User: Here is the target, an RNA-binding S4 domain-containing protein from Acetobacteraceae: MNKPTSQQEGPDEAQLDQLPDQLPEQRLDVWFYNARLAKTRALTAKLAGSGKVRLNGRRLTKAHAKVRPGDVLTFPAPGNSREAKVLVWRVRACVERRGPAKLAQRLYAALPPNPS

And the starting nanobody: QVQLVESGGGLVQAGGSLRLSCAVSGRTSDIVSLGWFRQAPGKEREFVATIRWVSGRTLYADSVKGRFTISRDTAKNMVFLQMNSLKIEDTALYYCAVSDVYTYGGESFGNNVQYWGQGTQVTVSS

Where does it sit?

Model: Its CDR3 lies across a target strand at Arg90 and Arg92, reaching loops at Pro69 and Gln22 to Pro24. CDR1 also meets Arg92, and CDR2 touches Ala14. Numbering is sequential along each chain, not by an antibody scheme. All structures and outcomes here come from prediction, and real binding may differ.

User: What does swapping Arg52Lys + Tyr104Asn in the binder do?

Model: The pair is computed to be strongly favorable and becomes the parent sequence. Arg52 only grazes target Gln22, whereas Lys52 packs against target Asp17, a suitable partner for its positive charge. Asn104 gives up tyrosine's contacts with target residues 22 to 24, but the pose shifts, bringing binder Val54 onto Asp17 and binder Gln114 onto Arg90. Neither swap can take sole credit.

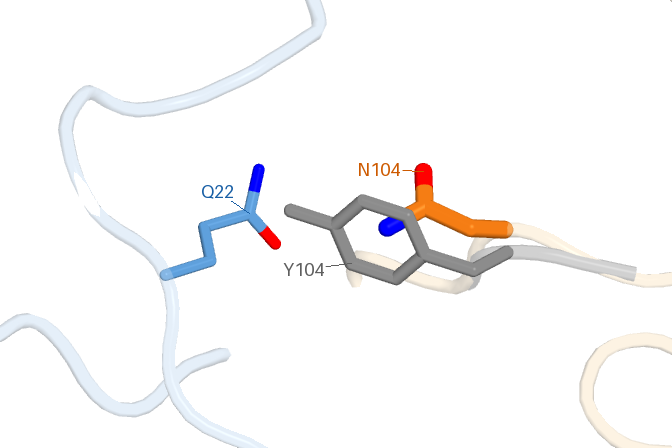
Tyr104Asn near target Gln22, with the old binder overlaid on the new pose; old side chains are gray, new ones orange and target residues blue. Only one of the repeated predictions is pictured each time, with dashes for its possible hydrogen bonds; the text counts only contacts that most of the models share.

User: And Val54Tyr?

Model: This is computed to be favorable and is kept. Tyr54 retains valine's packing on target Leu16 and Asp17 and its backbone hydrogen bond to Asp17, while also reaching Glu13. Binder Asp30 gains packing on target Arg92. The larger ring probably covers more of this surface.

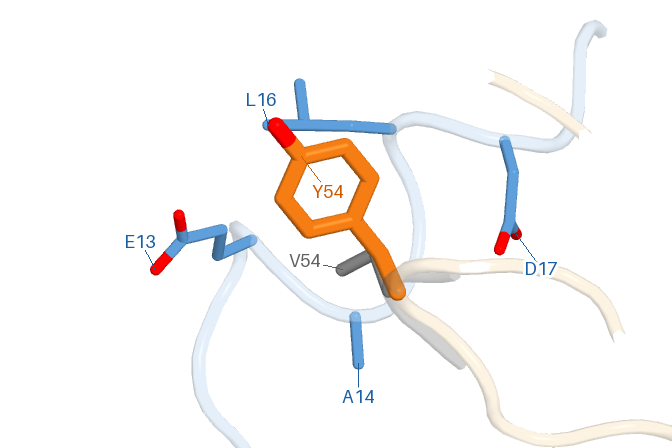
Val54Tyr beside target Glu13, Leu16 and Asp17.

User: What about Tyr54Trp + Gly56Arg + Asp100Tyr?

Model: Together they are computed to be strongly unfavorable, with no reliable pose. Removing Asp100 removes a salt bridge to target Arg90, but the added CDR2 bulk could also be responsible.

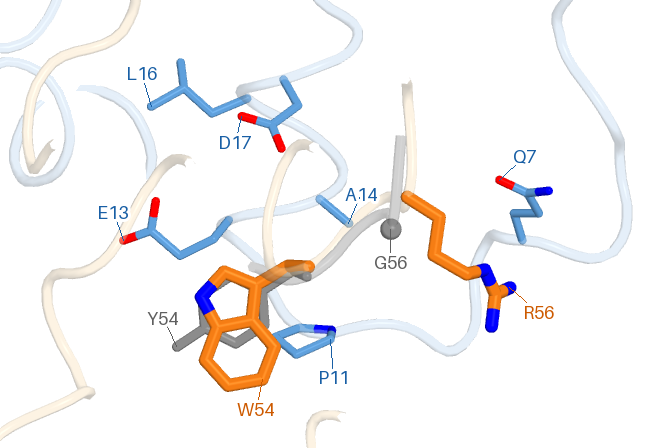
Tyr54Trp + Gly56Arg near target Glu13, Leu16 and Asp17.

User: Asp100Glu + Tyr102Met + Asn104Tyr?

Model: This variant is computed to be favorable and becomes the parent sequence. Glu100 keeps the backbone hydrogen bond to target Arg92 but loses the Arg90 salt bridge. Met102 also keeps its backbone pairing with Arg92, trading tyrosine's other hydrogen bonds and some packing for packing on target Leu16, Gln22 and Pro69. The restored Tyr104 rests on target Leu23 and Pro24 and hydrogen-bonds to Leu23's backbone. Better nonpolar fit may outweigh the lost polar contacts.

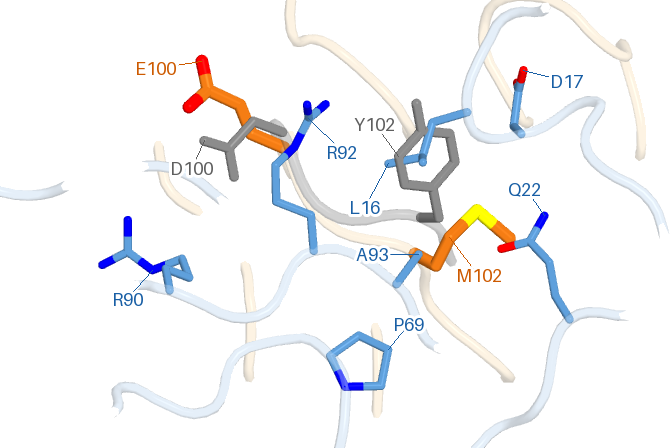
Tyr102Met + Asp100Glu among target Leu16, Pro69, Arg90 and Arg92.

User: How does Asp30Tyr + Met102His fare?

Model: It is computed to be strongly unfavorable. Tyr30 reaches target Ala109 and Ala110 but cannot form aspartate's salt bridge with Arg92. His102 misses target Pro69, and binder Trp53 and Tyr54 lose backbone hydrogen bonds to Asp17. New contacts, including a salt bridge from Glu100 to target Arg90, apparently do not compensate.

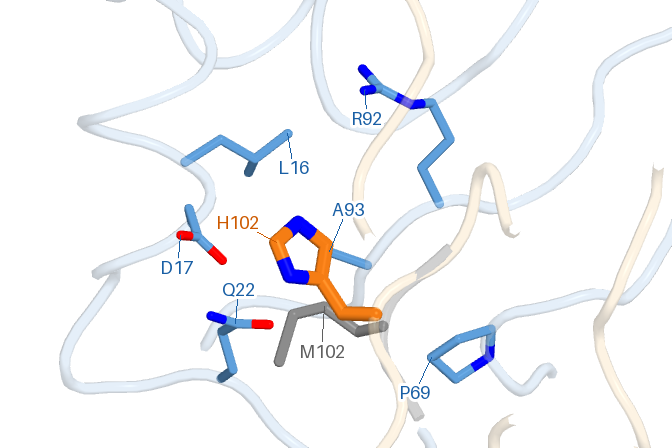
Met102His near target Leu16, Pro69 and Arg92.

User: And Asp30Asn + Tyr54Phe + Val101Ile?

Model: These are computed to be unfavorable. Neutral Asn30 loses the salt bridge to target Arg92, while Phe54 keeps tyrosine's contacts, now with target Gln15, Asp17 and Gln18. Ile101 loses target Gly70, and neighboring Met102 leaves Leu16 and Pro69, suggesting little room for a longer branch.

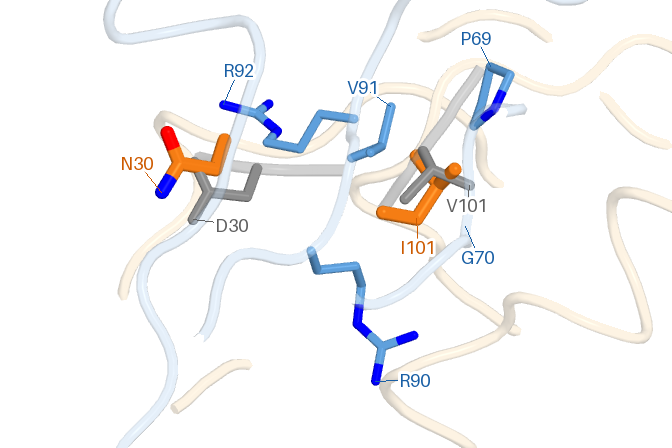
Val101Ile + Asp30Asn near target Pro69, Gly70 and Arg92.

User: Asp30Glu + Lys52Ser + Val101Glu?

Model: The combination is computed to be strongly unfavorable and yields no dependable pose. Val101 normally nestles among target Pro69, Gly70, Arg90 and Arg92, where burying a charge could be costly. Ser52 also removes the positive charge beside target Asp17.

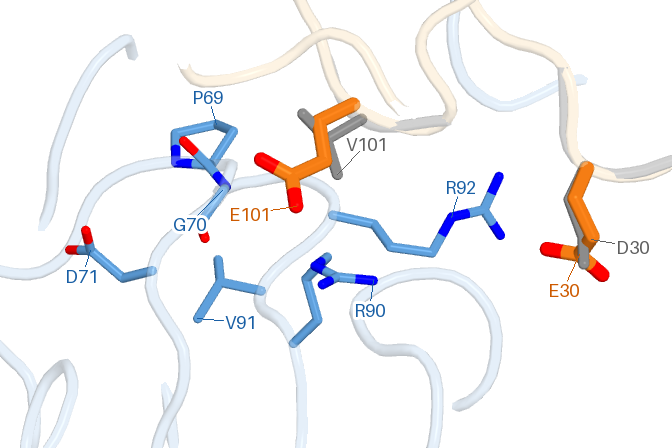
Val101Glu + Asp30Glu overlaid on the parent pose, near target Pro69, Arg90 and Arg92.

User: What happens with Val32Met + Ser55Asn + Tyr104Phe?

Model: The effect is computed to be strongly unfavorable, leaving the pose uncertain. Phenylalanine lacks the hydroxyl available for bonding to target Leu23, and the other swaps enlarge side chains near target Asp17. Their shares cannot be separated.

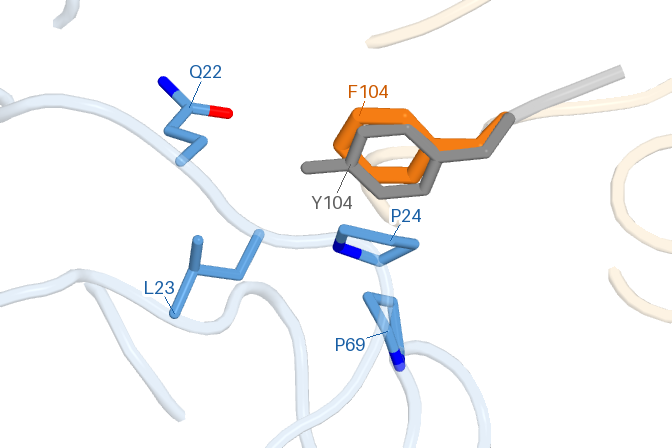
Tyr104Phe beside target Leu23 and Pro24.

User: Asp30Glu + Tyr54Trp + Tyr104Ile?

Model: This set is computed to be strongly unfavorable. Glu30 preserves the contacts with target Arg92, and Trp54 adds a hydrogen bond to target Gln15. However, Ile104 lets go of target Leu23 and Pro24, and Met102 loses Leu16 and Pro69, so loosened CDR3 packing is a plausible cause.

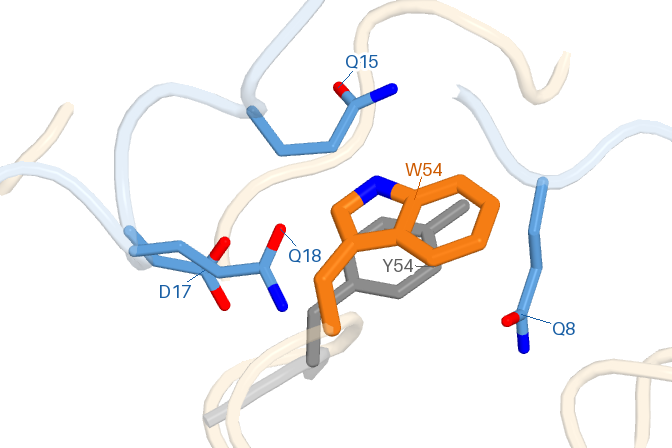
Tyr54Trp near target Gln15, Asp17 and Gln18.

User: How about Tyr54Val + Glu100Gly + Gln114Asn?

Model: They are computed to be strongly unfavorable. Val54 stops packing on target Gln15 and Asp17, and binder Trp53 loses its hydrogen bond to Asp17. Gly100 still bonds to target Arg92 through its backbone, though it may make the loop floppier. Position 114 remains at the fringe.

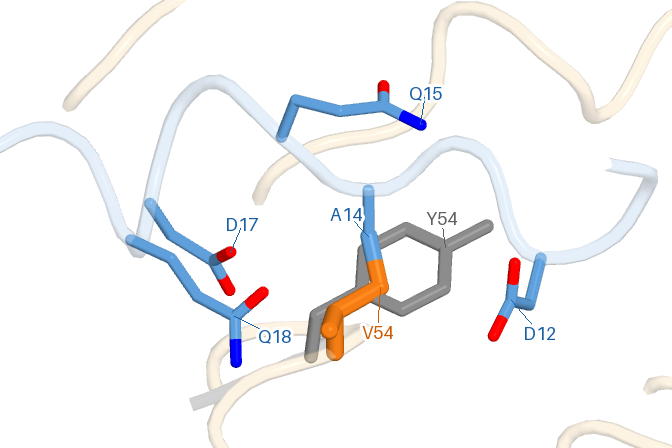
Tyr54Val near target Gln15, Asp17 and Gln18.

User: And Gln114Tyr alone?

Model: That swap is computed to be strongly unfavorable, with no trustworthy pose. Gln114 only brushes target Arg90, so its contacts do not explain such a large effect.

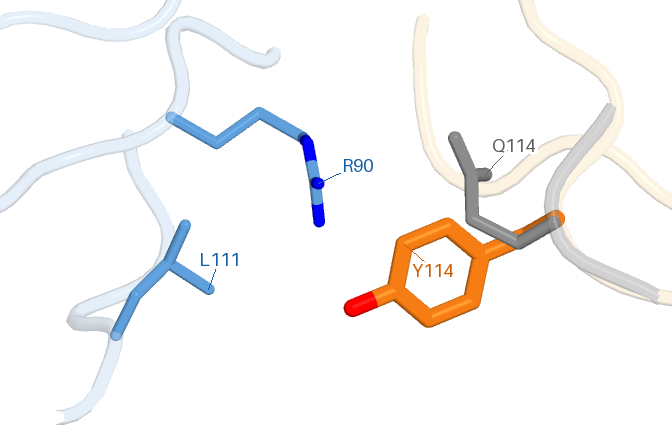
Gln114Tyr overlaid on the parent pose, near target Arg90 and Leu111.

User: Lys52Arg + Ser108Thr?

Model: This pair is computed to be unfavorable. Arg52 packs on target Asp17 as lysine does, and neither residue at 108 steadily touches the target. Binder Tyr104 loses its hydrogen bond to target Leu23, hinting at an indirect effect.

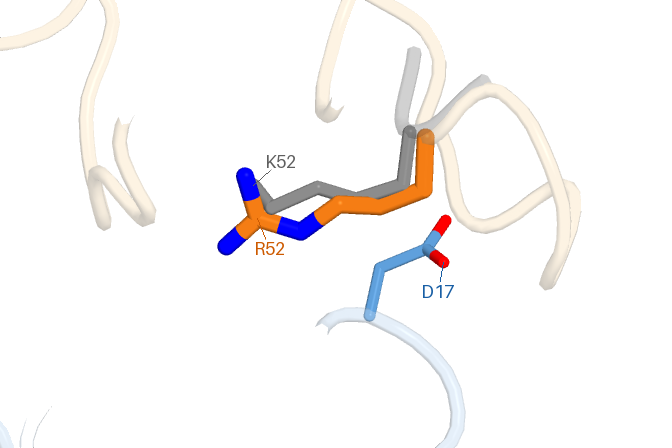
Lys52Arg beside target Asp17.

User: What does Met102Tyr do?

Model: On its own, it is computed to be strongly unfavorable. Tyrosine keeps the backbone pairing with target Arg92 but loses packing on Leu16 and Pro69. Flexible methionine probably bridges those nonpolar residues better than a rigid ring, consistent with histidine also missing Pro69.

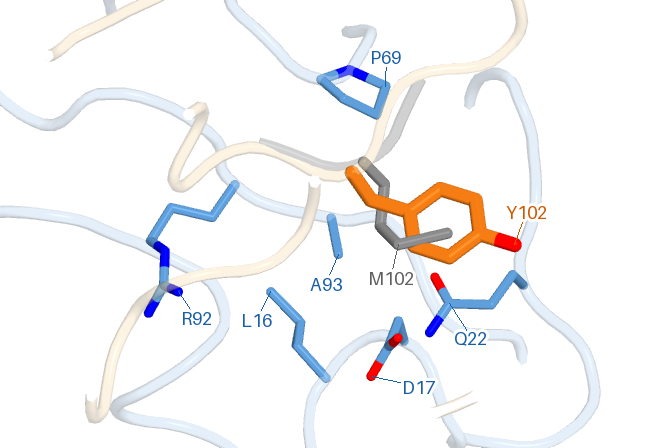
Met102Tyr among target Leu16, Pro69 and Arg92.

User: Lys52Asp + Tyr54Trp + Gln114Asn?

Model: The variant is computed to be strongly unfavorable and adopts a different pose. Asp52 has no lasting contact, perhaps because target Asp17 repels it. Trp54 moves to the target's Ala101, Lys102 and Gln105, and Asn114 grazes target Lys39.

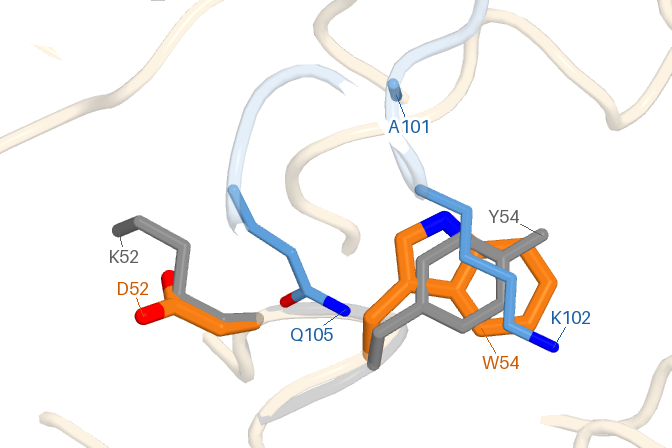
Tyr54Trp + Lys52Asp, with the old binder overlaid on the new pose, and target Ala101, Lys102 and Gln105.

User: And Tyr54Phe + Arg57Pro?

Model: These are computed to be strongly unfavorable, again with a changed pose. Proline loses Arg57's hydrogen bond to the backbone of target Asp17, and Phe54 lands on target Lys102. Since Phe54 stays in place in an earlier variant, proline is the likelier disruptor.

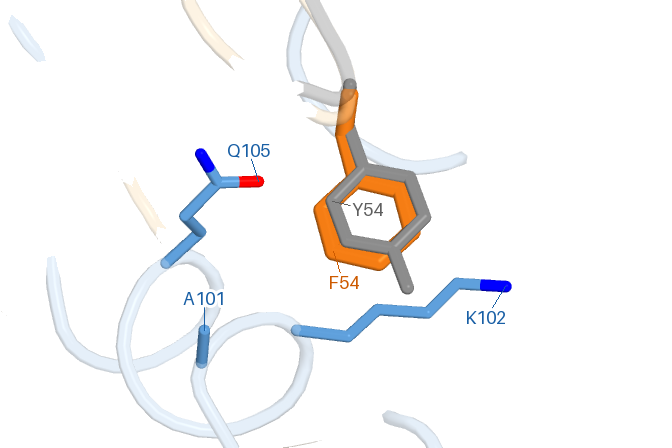
Tyr54Phe, with the old binder overlaid on the new pose, near target Lys102.

User: Tyr54His + Asn112Tyr?

Model: The result is computed to be strongly unfavorable. His54 keeps tyrosine's contacts, and Tyr112 packs on target Pro69 and Gly70, which asparagine only skims. Binder Tyr104 switches its hydrogen bond from target Leu23 to Gln22. These modest changes leave the size of the drop unexplained.

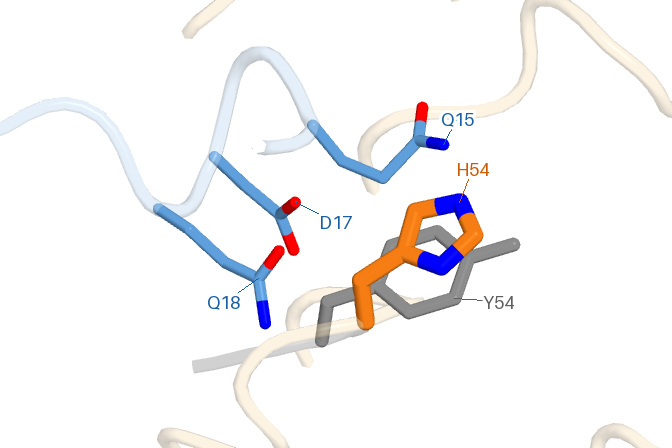
Tyr54His beside target Gln15, Asp17 and Gln18.

User: What about Tyr54Leu + Met102Trp + Asn112Phe?

Model: This is computed to be strongly unfavorable, and no convincing pose emerges. Two large rings may crowd the area around target Pro69, while Leu54 removes the ring beside target Asp17.

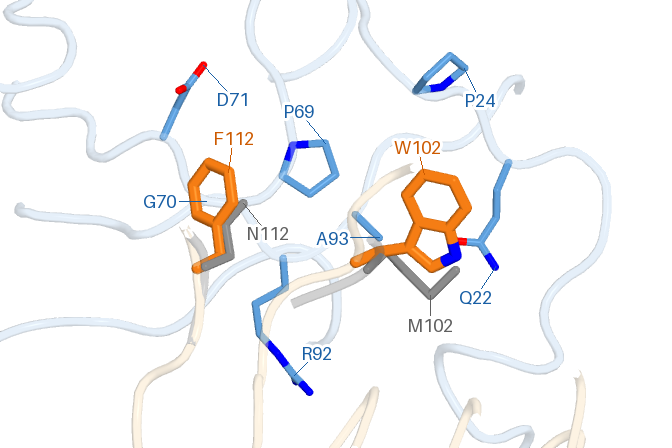
Met102Trp + Asn112Phe overlaid on the parent pose, near target Pro69, Gly70 and Arg92.

User: Which design comes out best?

Model: The parent sequence, carrying Arg52Lys + Val54Tyr + Asp100Glu + Tyr102Met, with Tyr104 restored. It is computed to be much more favorable than the start, with a confidently predicted interface: QVQLVESGGGLVQAGGSLRLSCAVSGRTSDIVSLGWFRQAPGKEREFVATIKWYSGRTLYADSVKGRFTISRDTAKNMVFLQMNSLKIEDTALYYCAVSEVMTYGGESFGNNVQYWGQGTQVTVSS

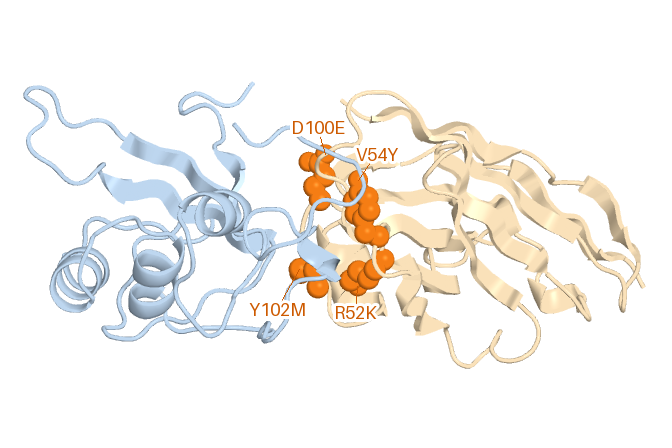
The final complex, with the target pale blue, the binder pale orange and side chains differing from the start as orange spheres.

User: So what does this target want?

Model: The predictions favor holding two anchors, target Arg92 and Asp17. Arg92 takes a salt bridge from an acidic binder residue at 30 and backbone hydrogen bonds from 30, 100 and 102. Asp17 is surrounded by CDR2, with positive Lys52, aromatic Tyr54 and hydrogen bonds from Trp53, Tyr54, Ser55 and Arg57.

In CDR3, they favor compact valine at 101, flexible methionine at 102 spanning target Leu16 and Pro69, and tyrosine at 104 against target Leu23 and Pro24.

Single swaps argue against tyrosine at 102 or 114. With less certainty, since the swaps come in groups, the predictions also discourage losing the charge at 30, acids at 52 or 101, proline at 57, rings at 112 and replacing Tyr54.